# Side-chain preferences of a nanobody directed at BAZ2A

The target is human bromodomain adjacent to zinc finger domain protein 2A (BAZ2A).

Target sequence: GSGSGDVMRRRIATPEEVRLPLQHGWRREVRIKKGSHRWQGETWYYGPCGKRMKQFPEVIKYLSRNVVHSVRREHFSFSPRMPVGDFFEERDTPEGLQWVQLSAEEIPSRIQAITGKRG

Starting nanobody, numbered sequentially: QVQLQESGGGLVQAGGSLRLSCAASGGTSIINLMGWFRQAPGKEREFVAASLWNSGDTYYADSVRGRFTISRDNAKNTVYLEMNSLKPEDTAVYYCAARDKRKPRYGSNGGMSFWGQGTQVTVSS

All structures and binding effects described here are computed, not measured.

## CDR2 and neighbouring CDR3 positions

The first candidate, p.Leu52Ser with p.Tyr59Val, is predicted to diminish binding. In the baseline, initially the starting design, binder Leu52 rests against target His24, and binder Tyr59 against target Pro48, Tyr62, Asn66 and Val68. Both replacements are smaller, and no reliable complex emerges, possibly because packing surface is lost.

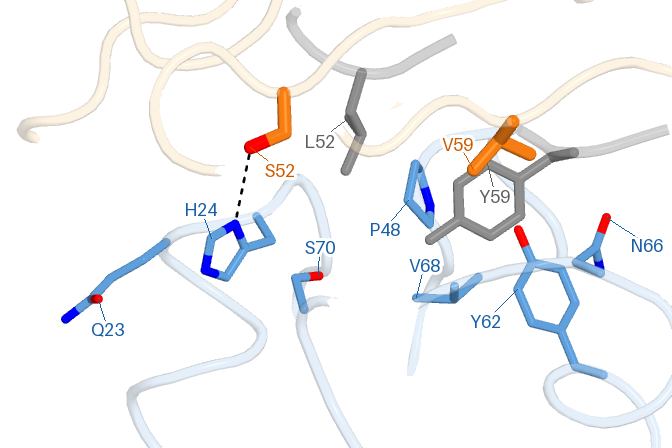
p.Tyr59Val and p.Leu52Ser near target His24, Pro48 and Tyr62, with old side chains gray, new ones orange and target residues blue. Dashes in these pictures mark polar contacts in a single prediction; the description keeps to bonds found in a majority of the models.

Pairing p.Asp57Ile with p.Gly107Ser is predicted to diminish binding sharply. Binder Asp57 lies against target Val68, His69 and Ser70, hydrogen-bonding to the backbone of the latter two and to the Ser70 side chain. Isoleucine's side chain cannot make such bonds. The pose becomes uncertain, although replacing binder Gly107, which grazes target Arg27, may also contribute.

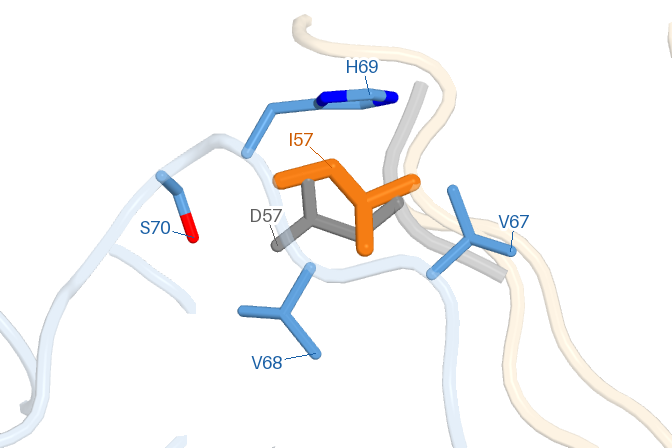
p.Asp57Ile, overlaid on the baseline pose, beside target Val68, His69 and Ser70.

With p.Met112Val, predicted binding is essentially unchanged. Neither side chain at this CDR3 position keeps a steady target contact, and the baseline stays.

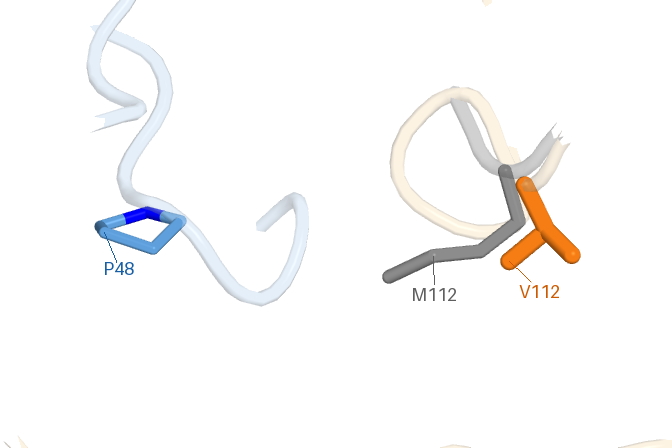
p.Met112Val with target Pro48.

On its own, p.Tyr59Gln is predicted to diminish binding. Glutamine is polar and flexible, lacking the flat ring that lies among target Pro48, Tyr62, Asn66 and Val68. The model finds no dependable pose, suggesting that the ring helps seat the binder.

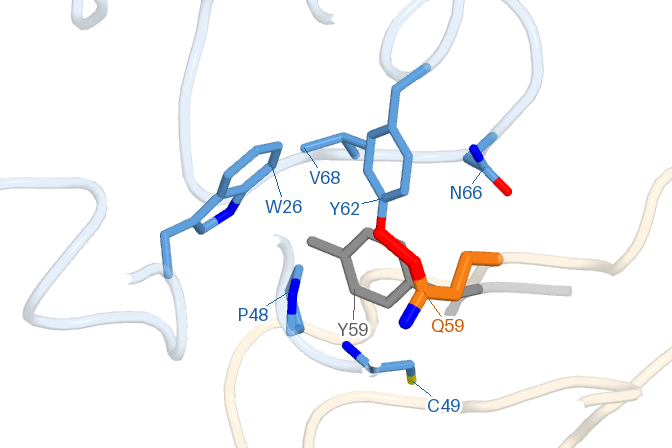
p.Tyr59Gln among target Pro48, Tyr62, Asn66 and Val68.

The combination of p.Asp57Leu, p.Arg99Ser, p.Arg105Lys and p.Gly110Leu is predicted to diminish binding greatly. Besides losing the Asp57 carboxylate, the binder gives up Arg99, which hydrogen-bonds to the backbone of target Gly25 and Pro48. Binder Arg105 bonds through its backbone to target Arg27, while binder Gly110 has no lasting contact. With the pose unresolved, these effects cannot be separated.

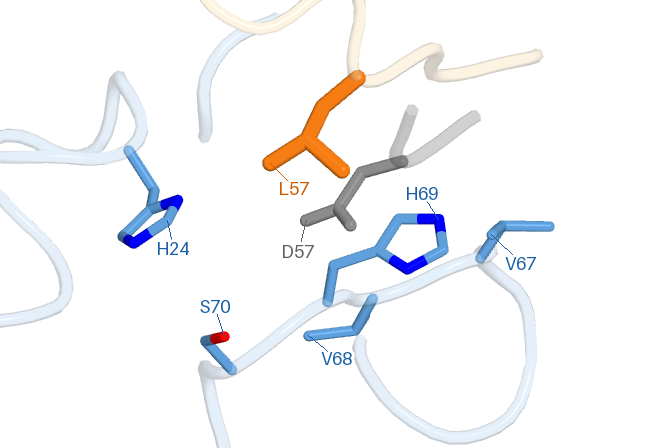
p.Asp57Leu beside target Val68, His69 and Ser70.

A large drop in binding is predicted for p.Ser55Ala with p.Asp57Leu. Binder Ser55 and Asp57 both touch target Ser70, and both become nonpolar. No trustworthy pose results, consistent with this target loop needing a hydrogen-bonding partner.

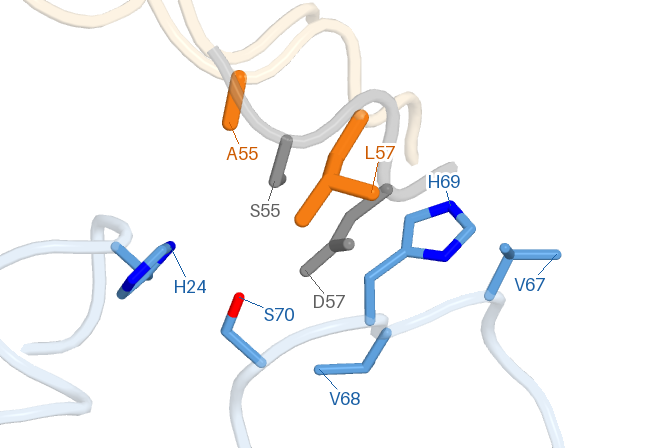
p.Asp57Leu and p.Ser55Ala near target His69 and Ser70.

Together, p.Leu33Tyr and p.Leu52Ile are predicted to diminish binding. Binder Leu33, in CDR1, only brushes target Pro48, and binder Leu52 meets target His24. Added bulk at one site or altered branching at the other could explain the uncertain pose, and the baseline is retained.

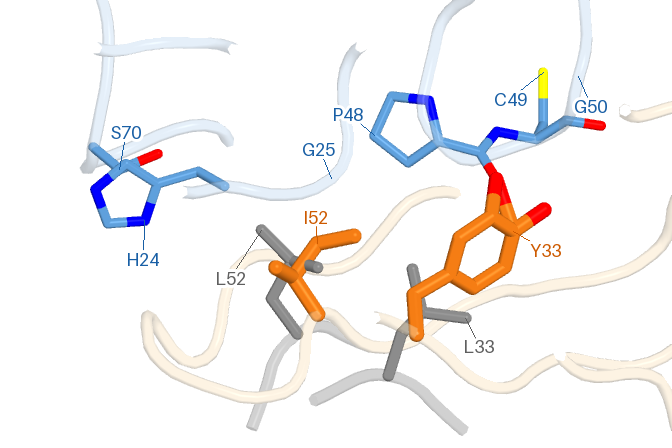
p.Leu33Tyr and p.Leu52Ile near target His24 and Pro48.

## The margins of the interface

The candidate carrying p.Tyr106Arg and p.Ser108Ala is predicted to boost binding and becomes the baseline. In CDR3, Tyr106 leans on target Arg27, whereas its arginine replacement forms a salt bridge with target Asp86. Binder position 108 has no steady contact before or after. Charge pairing is a plausible cause, though neither mutation is tested alone.

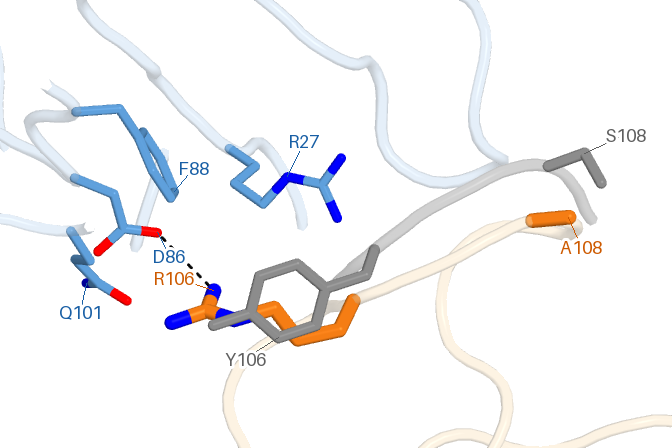
p.Tyr106Arg and p.Ser108Ala with target Arg27, Asp86 and Phe88.

Adding p.Ile30Ser and p.Gly56Asp is also predicted to boost binding, and both are carried forward. Binder position 30, in CDR1, remains without steady contact. In CDR2, Gly56 skims target His69, and the new aspartate skims target Val67 as well. Such faint contacts do not explain the gain.

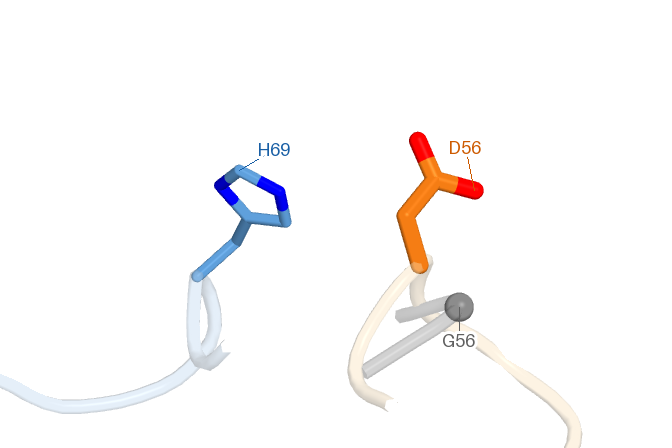
p.Gly56Asp beside target His69.

## CDR2 and target residues 66 to 70

For p.Asp57Ile with p.Tyr59Thr, the prediction is severely diminished binding. The binder loses both the carboxylate that bonds to target His69 and Ser70 and the ring that covers target Pro48 and Tyr62. Short, branched side chains seem poor substitutes, and no convincing pose remains.

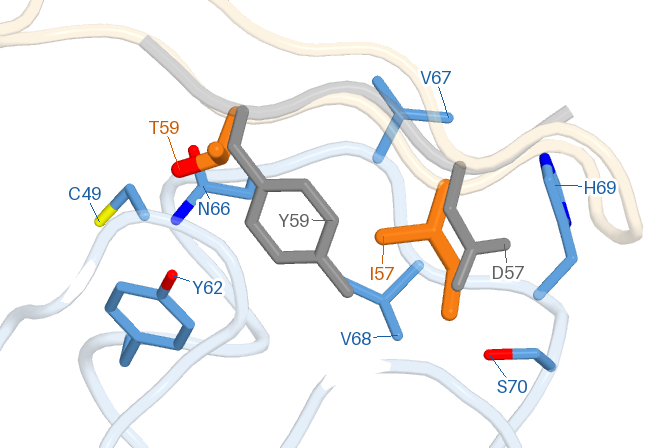
p.Tyr59Thr and p.Asp57Ile, overlaid on the baseline pose, near target Tyr62, Val68 and Ser70.

Combining p.Leu52Lys, p.Asp57Thr, p.Tyr59Ile and p.Arg105Ser is predicted to diminish binding steeply. Three CDR2 contact residues change, along with binder Arg105, which in this baseline lies along target Arg27 and hydrogen-bonds to the backbone of target Gly25. Serine probably cannot reach as far, but the unreliable pose cannot be traced to any one mutation.

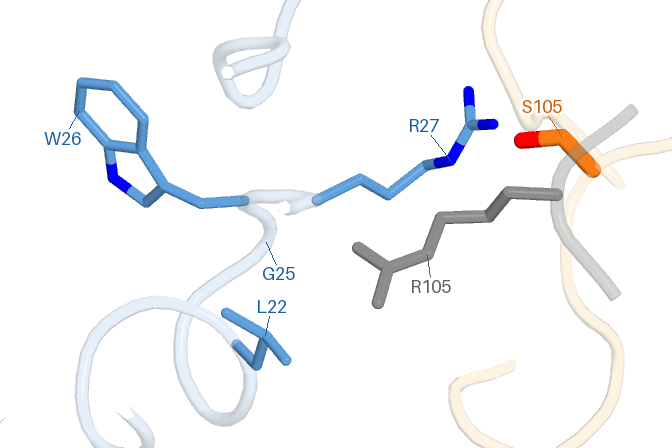
p.Arg105Ser, overlaid on the baseline pose, near target Gly25 and Arg27.

The set p.Leu52Glu, p.Thr58Ile, p.Arg99Asn and p.Gly110Tyr is likewise predicted to diminish binding greatly, leaving the pose uncertain. It charges the binder position facing target His24 and removes the arginine bonded to target Pro48's backbone. It also enlarges binder Thr58, which pairs backbone to backbone with target Val67, and binder Gly110, which now grazes target Cys49. Lost contacts and crowding are both possible explanations.

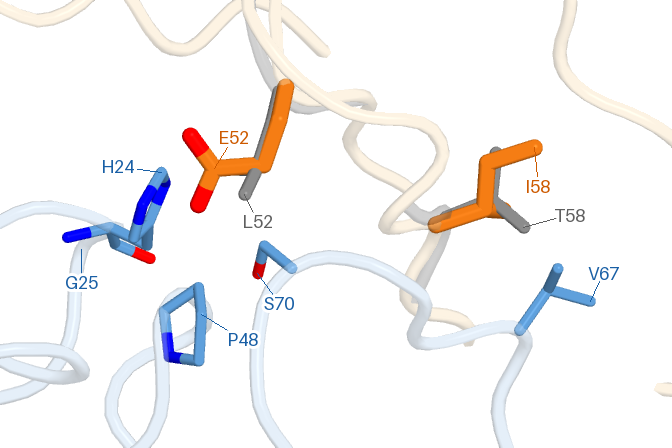
p.Thr58Ile and p.Leu52Glu, overlaid on the baseline pose, near target His24 and Val67.

The single mutation p.Thr58Ala is predicted to boost binding and joins the baseline. Alanine keeps the backbone hydrogen bond to target Val67 and also packs against that residue, although the binder's framework Arg65 loses a hydrogen bond to target Asn66. A small side chain may let the chains settle closer together.

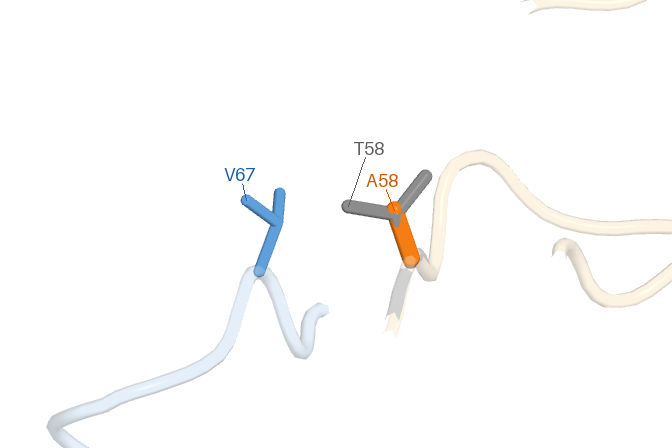
p.Thr58Ala beside target Val67.

Although chemically milder, p.Asp57Asn with p.Tyr59His is predicted to diminish binding sharply. Asparagine keeps aspartate's shape but lacks the charge facing target His69 and Ser70, while histidine offers a smaller, more polar ring to target Pro48 and Tyr62. The pose is again doubtful, suggesting that at least one site tolerates little change.

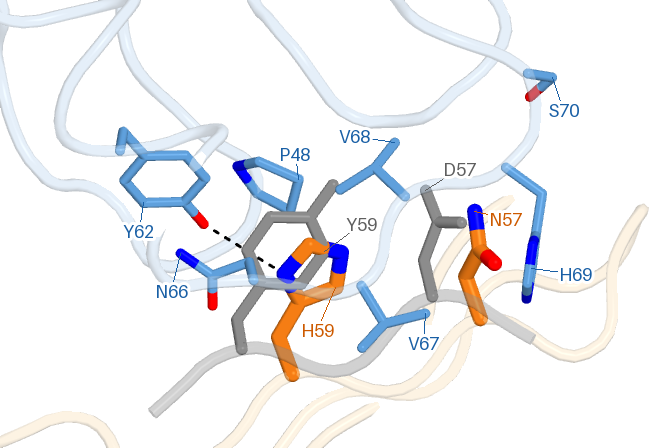
p.Tyr59His and p.Asp57Asn near target Pro48, Tyr62, His69 and Ser70.

## CDR1, CDR3 and the periphery

Introducing p.Leu33Trp is predicted to diminish binding. Binder Leu33 now sits against target Pro48, and tryptophan does the same without gaining a partner. The contacts leave the loss unexplained, though excess bulk would also fit the tyrosine result.

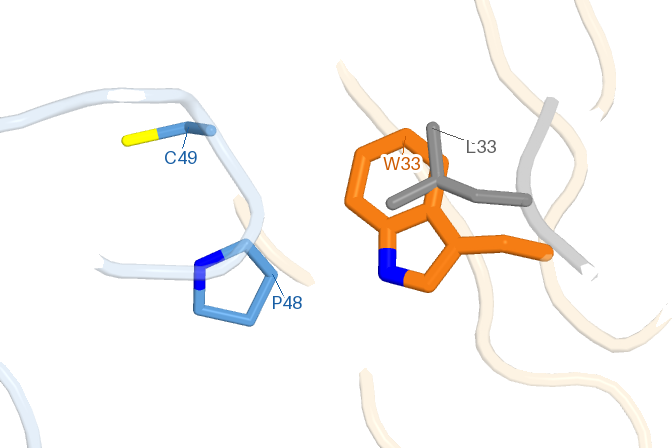
p.Leu33Trp near target Pro48 and Cys49.

The mutation p.Asn109Asp leaves predicted binding about level and is not kept. Binder Asn109 has only a glancing contact with target Cys49, and the aspartate finds no steady partner.

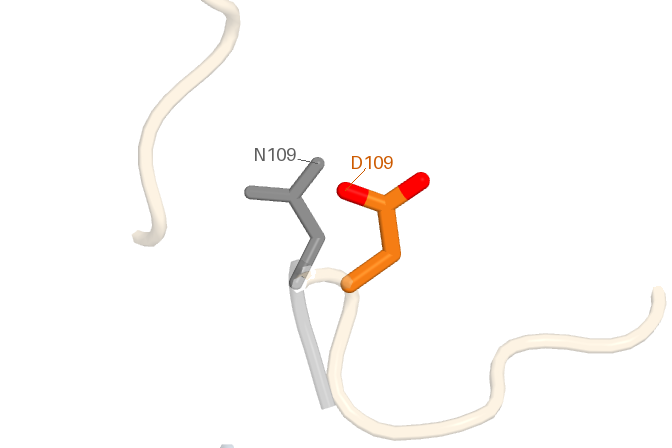
p.Asn109Asp, with no target residue close enough to draw.

Jointly, p.Asn32Asp, p.Trp53Val, p.Lys103Val and p.Met112Ile are predicted to boost binding, and all are adopted. None of these positions, spread over the three CDRs, contacts the target steadily before or after. Elsewhere, binder Tyr59 gains packing with target Cys49, binder Ala108 meets target Tyr46, and the backbone of binder Gly107 bonds to target Arg27. Binder Ala58 loses its packing against target Val67. The loops may be shifting, but no single mutation can be credited.

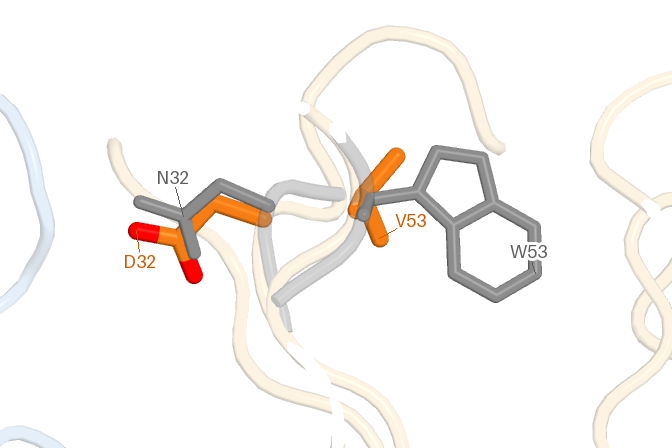
p.Asn32Asp and p.Trp53Val, with no target residue close enough to draw.

## The interface as a whole

This candidate is the best overall, with a confidently modelled interface and predicted binding far above that of the starting design.

Final sequence: QVQLQESGGGLVQAGGSLRLSCAASGGTSSIDLMGWFRQAPGKEREFVAASLVNSDDAYYADSVRGRFTISRDNAKNTVYLEMNSLKPEDTAVYYCAARDKRVPRRGANGGISFWGQGTQVTVSS

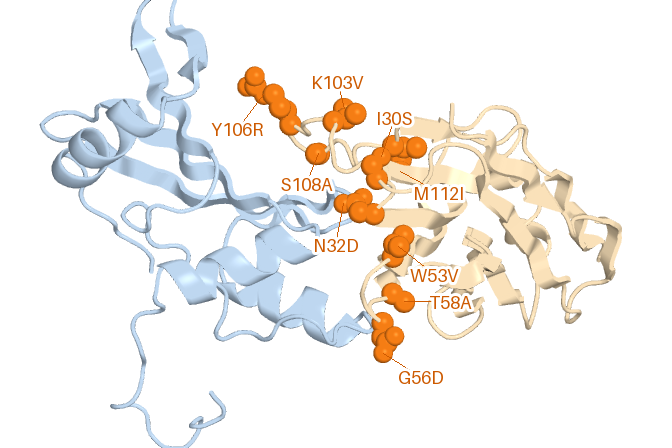
The final complex, with the target pale blue, the binder pale orange and side chains that differ from the start as orange spheres.

The predictions favor a binder anchored by CDR2. At binder position 59 they prefer tyrosine's broad ring, spanning target Pro48, Cys49, Tyr62, Asn66 and Val68. At 57 they prefer aspartate, hydrogen-bonded to target His69 and Ser70. Every candidate replacing it fares much worse, though always with other mutations present. Between them, alanine is preferred to threonine at 58, where the backbone pairs with target Val67.

Around this core, the models keep binder Leu33 on target Pro48 and framework Phe47 on target Cys49. Support for binder Leu52 at target His24, and for binder Arg99 and Arg105 bonding to the target backbone, comes only from combined mutations. Binder Arg106 arrives in an improved candidate, but its salt bridge is not among the final contacts.

The predictions argue against nonpolar residues at binder position 57, smaller side chains at 59 and large aromatics at 33. They leave most room for change at the margins, in positions with little or no direct target contact.